Student: How does a helical minibinder hold on to a site made mostly of loops, with several lysines, many polar groups that water competes for, and little hydrophobic surface? The target is competence protein ComK from Sporosarcina.

Its sequence is: MLNCDSDLIDGRALALKSIFTGEYRSKIITTHGTYFSKLTPKNVLNKACLTYFSTKEGRKQAASSLLNYSKKPPFIIAPNEIGVFPTKSPQNPDCVWIFNHRLNVEEVVKGQSVVTFVNGTSINVKASKNTILKQKQRLHTLMSISHLMHREKELYAGVK

The starting binder, 88 residues long, is: GPFDDDPNLEELVALFGDQVDEETMRRYVAARAEYERIYRRLEAELGGEYSESDLLEMAEDWLVDSMTDEQARRYFRTAHLRERYAQQ

Co-folded model of the target and the binder:
């Protein structure tokens, strides 16, 4: 899908990765197709967080504070809907951002894995199976804690 | 091992001197030495429990944690140039 320009992140996003193809800097893989953006992955994610009245740095700091996540922290973009985790340090151009969907991981050679999503989409990731599954679990924990805190606030406010 | 083909500063200058400033290259060489030091420590402590690939990923995390964002970007830019050159 070379001619699909978009930097939108919604619940259909599966993965986001860095590219250097002409003016394009991000490749966004979704259940509905693959899109390209002139924004870097950092800026795509920051724009997505701004839709929910926050910044990527604020979301990253929250993950660090809540769960003592300091290295490669996952973060929430949209409470109870959209979360994302990095496979490497975000400064590494080989970093792939993987969203909160069911997935299977198969390590094809040491340090290189294939991630397959429920819709059959597959991506190559330069990270071990152990790293990808650990990062996925860290995101799941963060989203679970965030969900519990949100429900408690709704109960005290008398709104469900 | 995984660091055996690391270039020294003179080799980096010869290959990338027109694309990367000397201070960035010097810091890259120092960072590679620190990365190897961290890796060797992890290998000694955990080598029976973790693969070389896992230990390298762990060591990279420790290395990057010691850097500012700008230092990390410069390091990975240099690493990426090396990788692309080696593929030619």
């Amino acid at each position: 899908m070379l001619n699909c320009d978009s930097d939108l992140i919604d619940g259909r996003a599966l993965a986001l990765k860095s590219i250097f193809t002409g003016e394009y800097r991000s490749k966004i893989i979704t259940t509905h197709g693959t899109y390209f953006s002139k924004l870097t992955p950092k800026n795509v994610l920051n724009k997505a967080c701004l839709t929910y009245f926050s910044t990527k740095e604020g979301r990253k700091q929250a993950a660090s504070s809540l769960l003592n996540y300091s290295k490669k922290p996952p973060f929430i973009i949209a409470p109870n809907e959209i979360g994302v985790f990095p496979t490497k340090s975000p400064q590494n151009p080989d970093c792939v951002w993987i969203f909160n969907h069911r997935l299977n991981v198969e390590e094809v050679v040491k340090g290189q894995s294939v991630v397959t999503f429920v819709n059959g989409t597959s991506i190559n990731v330069k990270a071990s199976k152990n790293t990808i599954l650990k990062q996925k679990q860290r995101l799941h924990t963060l989203m679970s804690i965030s969900h519990l805190m949100h429900r408690e606030k709704e109960l005290y406010a008398g709104v469900k | 091992g995984p660091f055996d083909d690391d270039p020294n500063l003179e080799e980096l200058v010869a290959l990338f001197g027109d694309q990367v400033d000397e201070e960035t290259m010097r810091r890259y060489v120092a960072a590679r030495a620190e990365y190897e030091r961290i890796y060797r420590r992890l290998e000694a402590e955990l080598g029976g429990e973790y693969s070389e690939s896992d230990l390298l990923e762990m060591a990279e995390d420790w290395l990057v944690d010691s850097m500012t964002d700008e230092q990390a970007r410069r390091y990975f830019r240099t690493a990426h140039l090396r990788e692309r050159y080696a593929q030619q």

Tutor: Any polar group the binder covers gives up water and needs a partner in return, so each mutation is a trade. All the structures and binding outcomes here come from computation, not measurement.

Student: The binder's Ser53, in helix 3, rests against target Lys110 and hydrogen bonds to the backbone of Gly111. What does S53V do to complex formation?

Tutor: Complex formation is predicted to be strongly favoured. Val53 gives up the hydrogen bond but lies against both target residues. Its branched hydrocarbon probably suits the nonpolar part of the lysine and the exposed glycine. This variant becomes the current lead.

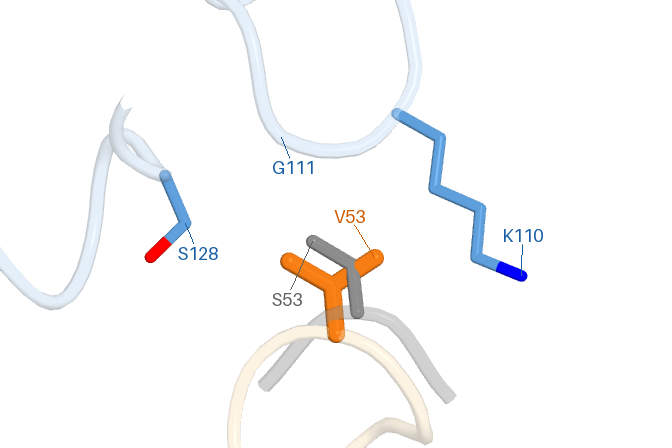
S53V beside target Lys110, Gly111 and Ser128, with the old side chain gray, the new one orange and target residues blue. In every panel, a dashed line is a polar contact in that particular model; the description keeps to bonds found in a majority of the models.

Student: Binder Asp61 and Trp62, in helix 3, both touch target Lys71, and Asp61 forms a salt bridge with Lys72. Is binding lost with D61L/W62Q?

Tutor: Yes, predicted binding declines sharply. No reliable bound arrangement emerges, so there are no new contacts to read. Leucine cannot pair with a lysine's charge, and glutamine lacks tryptophan's broad face, but either mutation could be responsible.

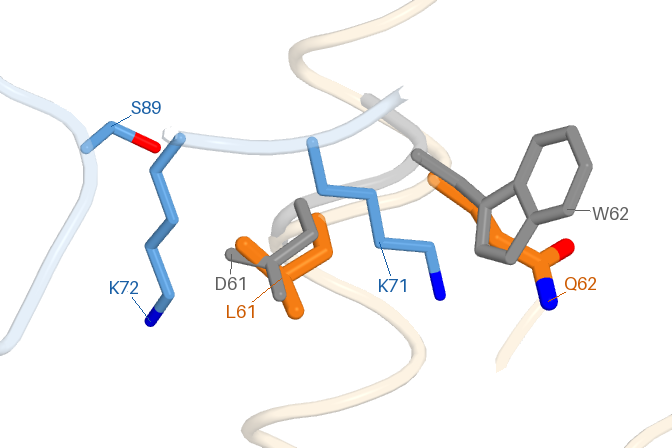
D61L/W62Q with target Lys71, Lys72 and Ser89.

Student: In helix 4, binder Ala72 sits against target Gln91. Does A72V make the current lead bind better?

Tutor: Yes, modelled binding goes up, and A72V is carried forward. Val72 still meets Gln91, and helix 3 gains a salt bridge from Glu60 to target Lys88, plus hydrogen bonds from Asp61 to the target's Ser89 backbone and from the Val64 backbone to target Gln91. In exchange, binder Val53, Asp54 and Asp61 let go of target Gly111, Ser128 and Lys71, respectively. The larger side chain may seat the binder a little differently.

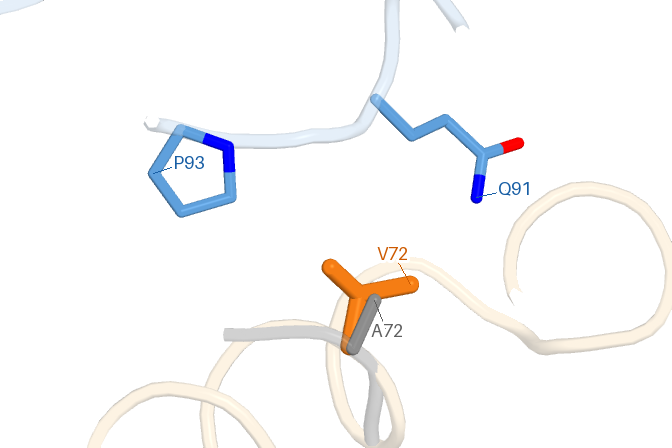
A72V near target Gln91 and Pro93, with the old binder laid onto the new pose.

Student: Binder Met58, in helix 3, has no lasting contact with the target. Estimate whether M58E improves, impairs or maintains binding.

Tutor: It likely impairs binding severely, so the current lead stays. Glu58 finds no steady partner either. The salt bridge and hydrogen bonds that arrived with Val72 disappear, while some starting contacts return. That suggests a shift in seating, though the contacts don't show its cause.

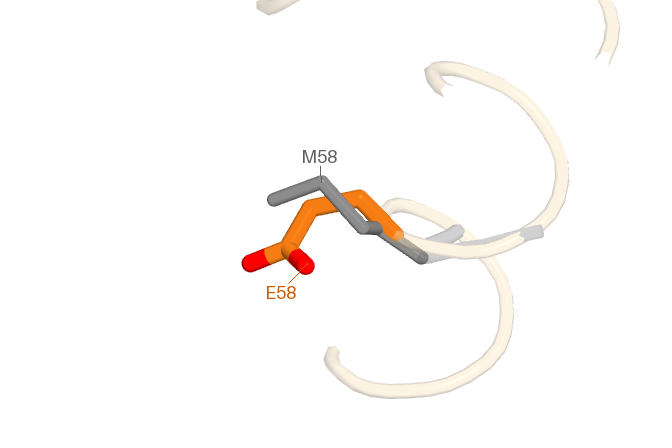
M58E, with no target residue near enough to be drawn.

Student: Binder Trp62 leans on target Lys71, and Thr68, in the loop between helices 3 and 4, grazes target Gln91. Predict the effect of W62Y/T68N on complex formation.

Tutor: It is predicted to be strongly disfavoured. Tyr62 still reaches Lys71, Asn68 has no stable target contact, and the polar contacts gained with Val72 are again lost. The smaller ring or an altered loop could shift helix 3, and this pair cannot separate the two.

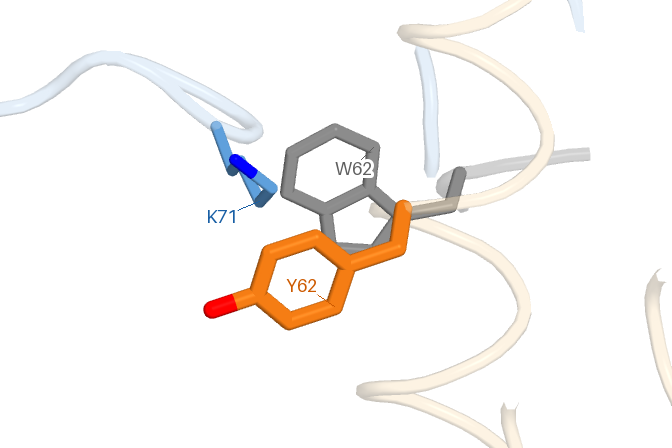
W62Y next to target Lys71.

Student: Binder Val72 touches target Gln91, while Phe76, a turn along helix 4, covers target Asn92 and Pro93. Is binding lost with V72L/F76A?

Tutor: Yes, computed binding falls steeply, and the variant has no dependable placement on the target. Aromatic rings stack well on proline, so alanine plausibly leaves a gap, but leucine might also fit poorly at position 72.

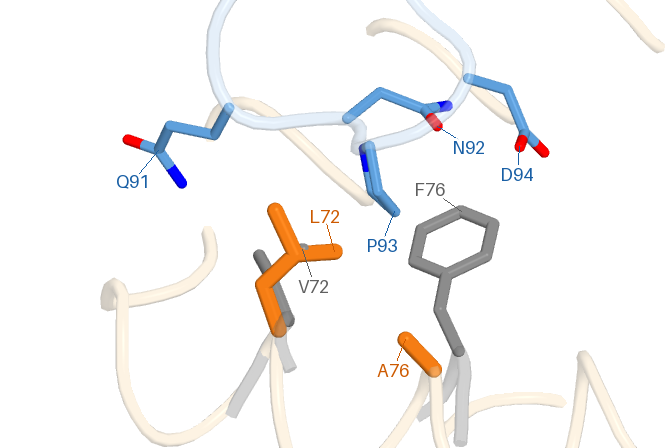
V72L/F76A laid onto the earlier design's pose, with target Gln91, Asn92, Pro93 and Asp94.

Student: Take binder Thr68 alone, with its faint contact to target Gln91. Does T68H improve binding?

Tutor: No, it is predicted to bind far worse, with no trustworthy complex to inspect. So light a contact hardly explains that. Both variants that replace Thr68 fare badly, so its compact, branched side chain may help shape the turn between the helices.

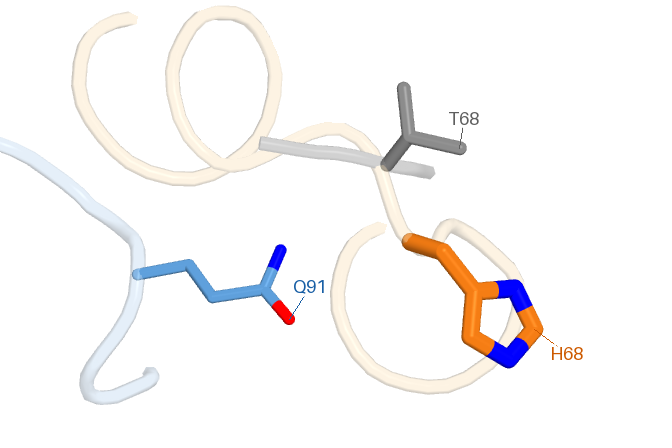
T68H laid onto the earlier design's pose, beside target Gln91.

Student: In helix 4, binder Asp69 just brushes target Gln91, and Glu83 forms a salt bridge with target Lys126. Would D69S/E83W improve, impair or maintain binding?

Tutor: It is expected to impair binding greatly, and no clear binding mode remains. A bulky neutral ring cannot replace the charge pair with Lys126, which is a plausible cost, although a role for Ser69 cannot be excluded.

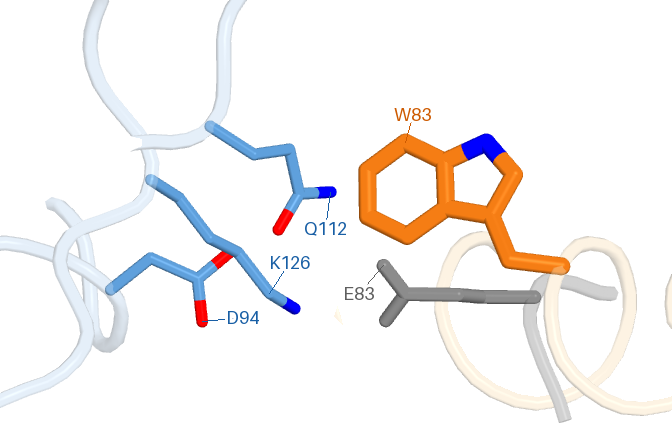
E83W laid onto the earlier design's pose, with target Asp94, Gln112 and Lys126.

Student: Binder Phe76 lies over target Asn92 and Pro93. How does F76E affect complex formation?

Tutor: Complex formation is predicted to be heavily disfavoured, and the binder's position becomes uncertain. Glutamate probably loses the ring's fit against the proline, and it may also be repelled by target Asp94.

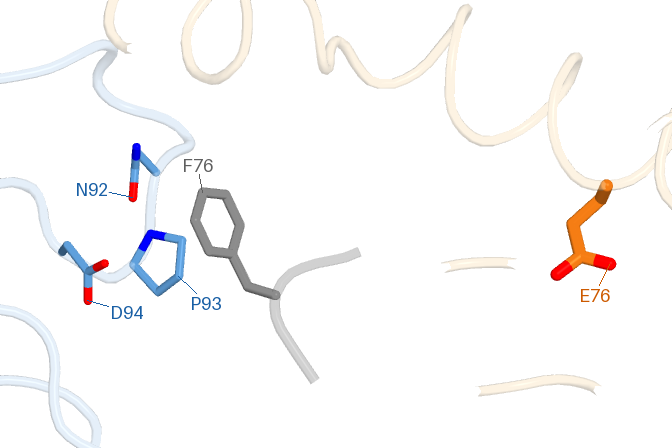
F76E laid onto the earlier design's pose, with target Asn92, Pro93 and Asp94.

Student: Neither binder Met58 nor Arg73, in helix 4, touches the target consistently. Is binding lost with M58E/R73V?

Tutor: No, the prediction is a gain, and both mutations join the current lead. Glu58 now forms a salt bridge with target Lys72, while Val73 makes no steady target contact. Since M58E alone is strongly unfavourable in the same background, R73V makes the difference, perhaps by changing the binder's internal packing or charge balance. Whether it would help without Glu58 is unknown.

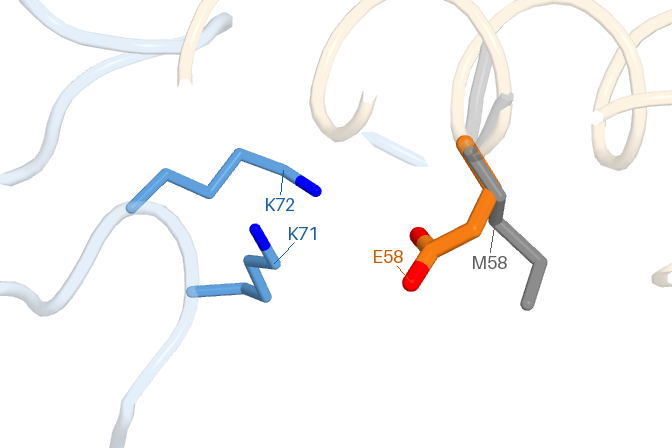
M58E with target Lys71 and Lys72.

Student: Binder Asp65, in helix 3, pairs with target Lys71 and hydrogen bonds to Ser89, while binder Glu83 pairs with target Lys126. Does D65M/E83T bind better?

Tutor: No, modelled binding is much worse. Met65 rests on Lys71 without balancing its charge, and Thr83 has no lasting partner. Binder Glu58 picks up a salt bridge to Lys71, apparently too little to compensate. Removing acids that face lysines is the likely cost, though each mutation's share is unclear.

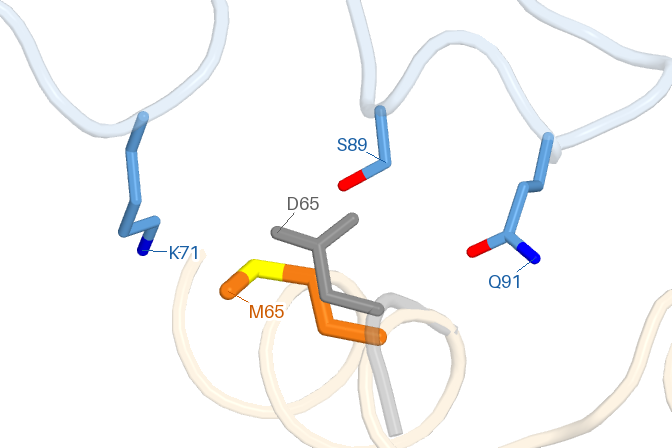
D65M with target Lys71, Ser89 and Gln91.

Student: Binder Trp62 contacts target Lys71, and Tyr85, in helix 4, has no regular target contact. What is your estimate for W62E/Y85R?

Tutor: It likely maintains binding at about the same level, and the current lead is kept. Glu62 only skims Lys71, Arg85 finds no steady target partner, and binder Asp65 loses its salt bridge to Lys71. The tryptophan seems replaceable in this setting, but an acid near a lysine does not guarantee a gain.

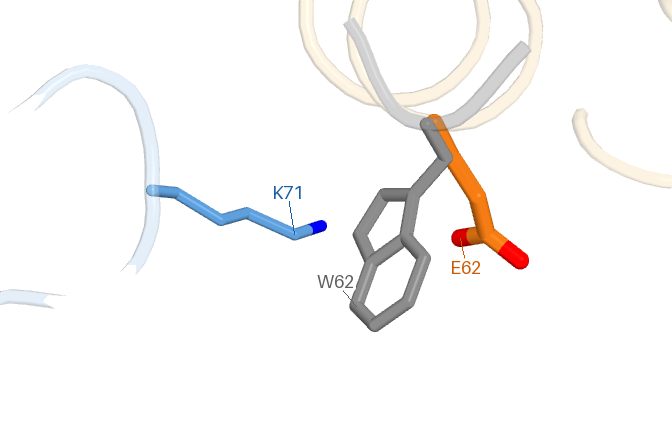
W62E beside target Lys71.

Student: Binder Asp54, in helix 3, hydrogen bonds to target Ser128 and Asn130, and binder Val72 meets target Gln91. Predict what D54S/V72D does to complex formation.

Tutor: It is predicted to be strongly disfavoured. The binder docks differently, with Ser54 hydrogen bonding to target Asn104 and Asp72 lacking a stable contact. Shortening one side chain and charging the other probably disturbs both helices' hold, so neither can be blamed alone.

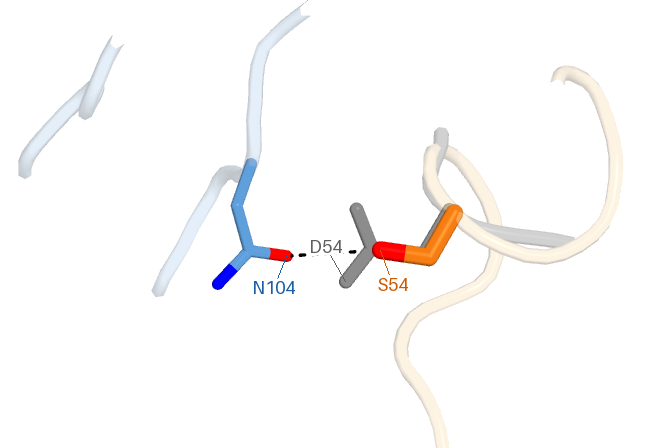
D54S near target Asn104, with the old binder laid onto the new pose.

Student: Return to binder Phe76, against target Asn92 and Pro93. Is binding lost with F76W?

Tutor: Yes, predicted binding drops a long way. Trp76 touches target Phe20, Pro93 and Asp94 and hydrogen bonds to Asp94, but it leaves Asn92. Binder His80 also loses its packing against Pro93 and its own hydrogen bond to Asp94. The larger ring appears to crowd out a useful neighbour.

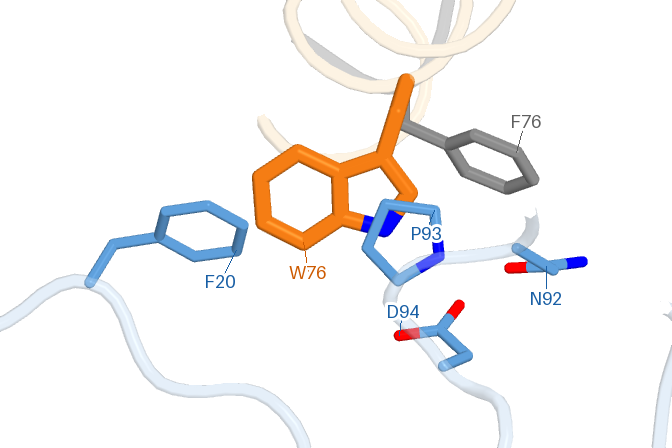
F76W with target Phe20, Asn92, Pro93 and Asp94.

Student: Binder Glu60, in helix 3, has a salt bridge to target Lys88 and a hydrogen bond to Asn92. Does E60M strengthen binding?

Tutor: No, computed binding stays about the same, and the current lead keeps Glu60. Met60 loses both interactions and only grazes Asn92. Those polar contacts may earn little more than the cost of taking their groups out of water.

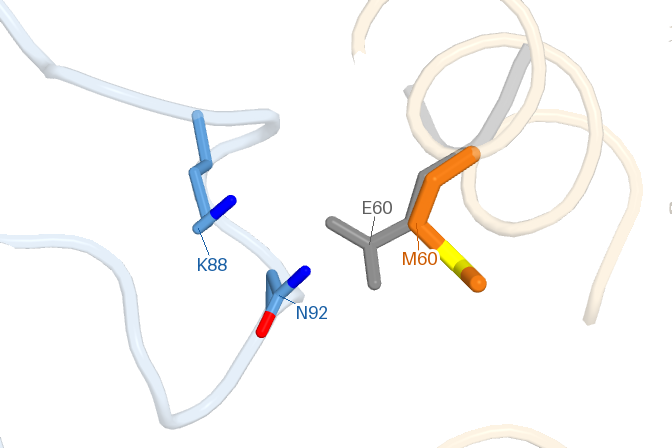
E60M with target Lys88 and Asn92.

Student: Which variant comes out best overall?

Tutor: The one carrying S53V/M58E/A72V/R73V. It is predicted to bind far better than the start, with a confidently modelled interface.

Its sequence is: GPFDDDPNLEELVALFGDQVDEETMRRYVAARAEYERIYRRLEAELGGEYSEVDLLEEAEDWLVDSMTDEQVVRYFRTAHLRERYAQQ

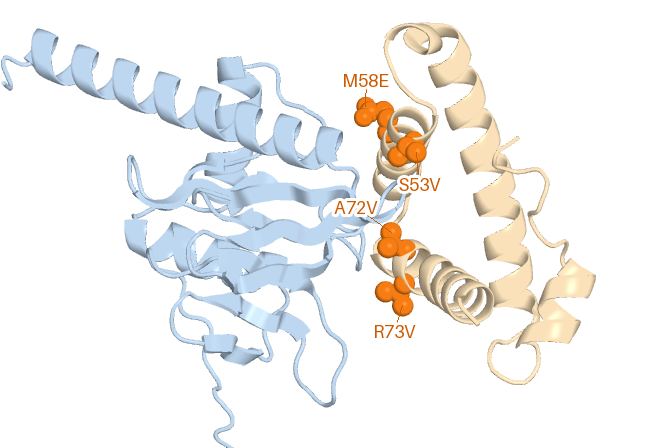
The whole final complex, with the target pale blue, the binder pale orange and the side chains changed by S53V/M58E/A72V/R73V as orange spheres.

Student: What does this target want from a binder?

Tutor: The predictions favour an acidic face on helix 3. Binder Asp54 and Glu57 hydrogen bond to the target's Ser128, Asn130 and Thr131 patch, Glu58 and Asp61 pair with target Lys72, and Asp65 pairs with target Lys71. From helix 4, Glu83 reaches target Lys126. Support for these acids comes mainly from modelled contacts and paired mutations, and Glu58 is favoured only alongside Val73. Binder positions 60 and 62 look more tolerant.

They also favour closely sized nonpolar side chains on the binder: Val53 on target Lys110, Val72 on target Gln91, and Phe76 over target Asn92 and Pro93, with binder Val64 and His80 meeting the same loop. They argue against making position 76 acidic or bulkier, replacing Thr68 in the binder's loop, or stripping the acids at positions 54, 61, 65 and 83.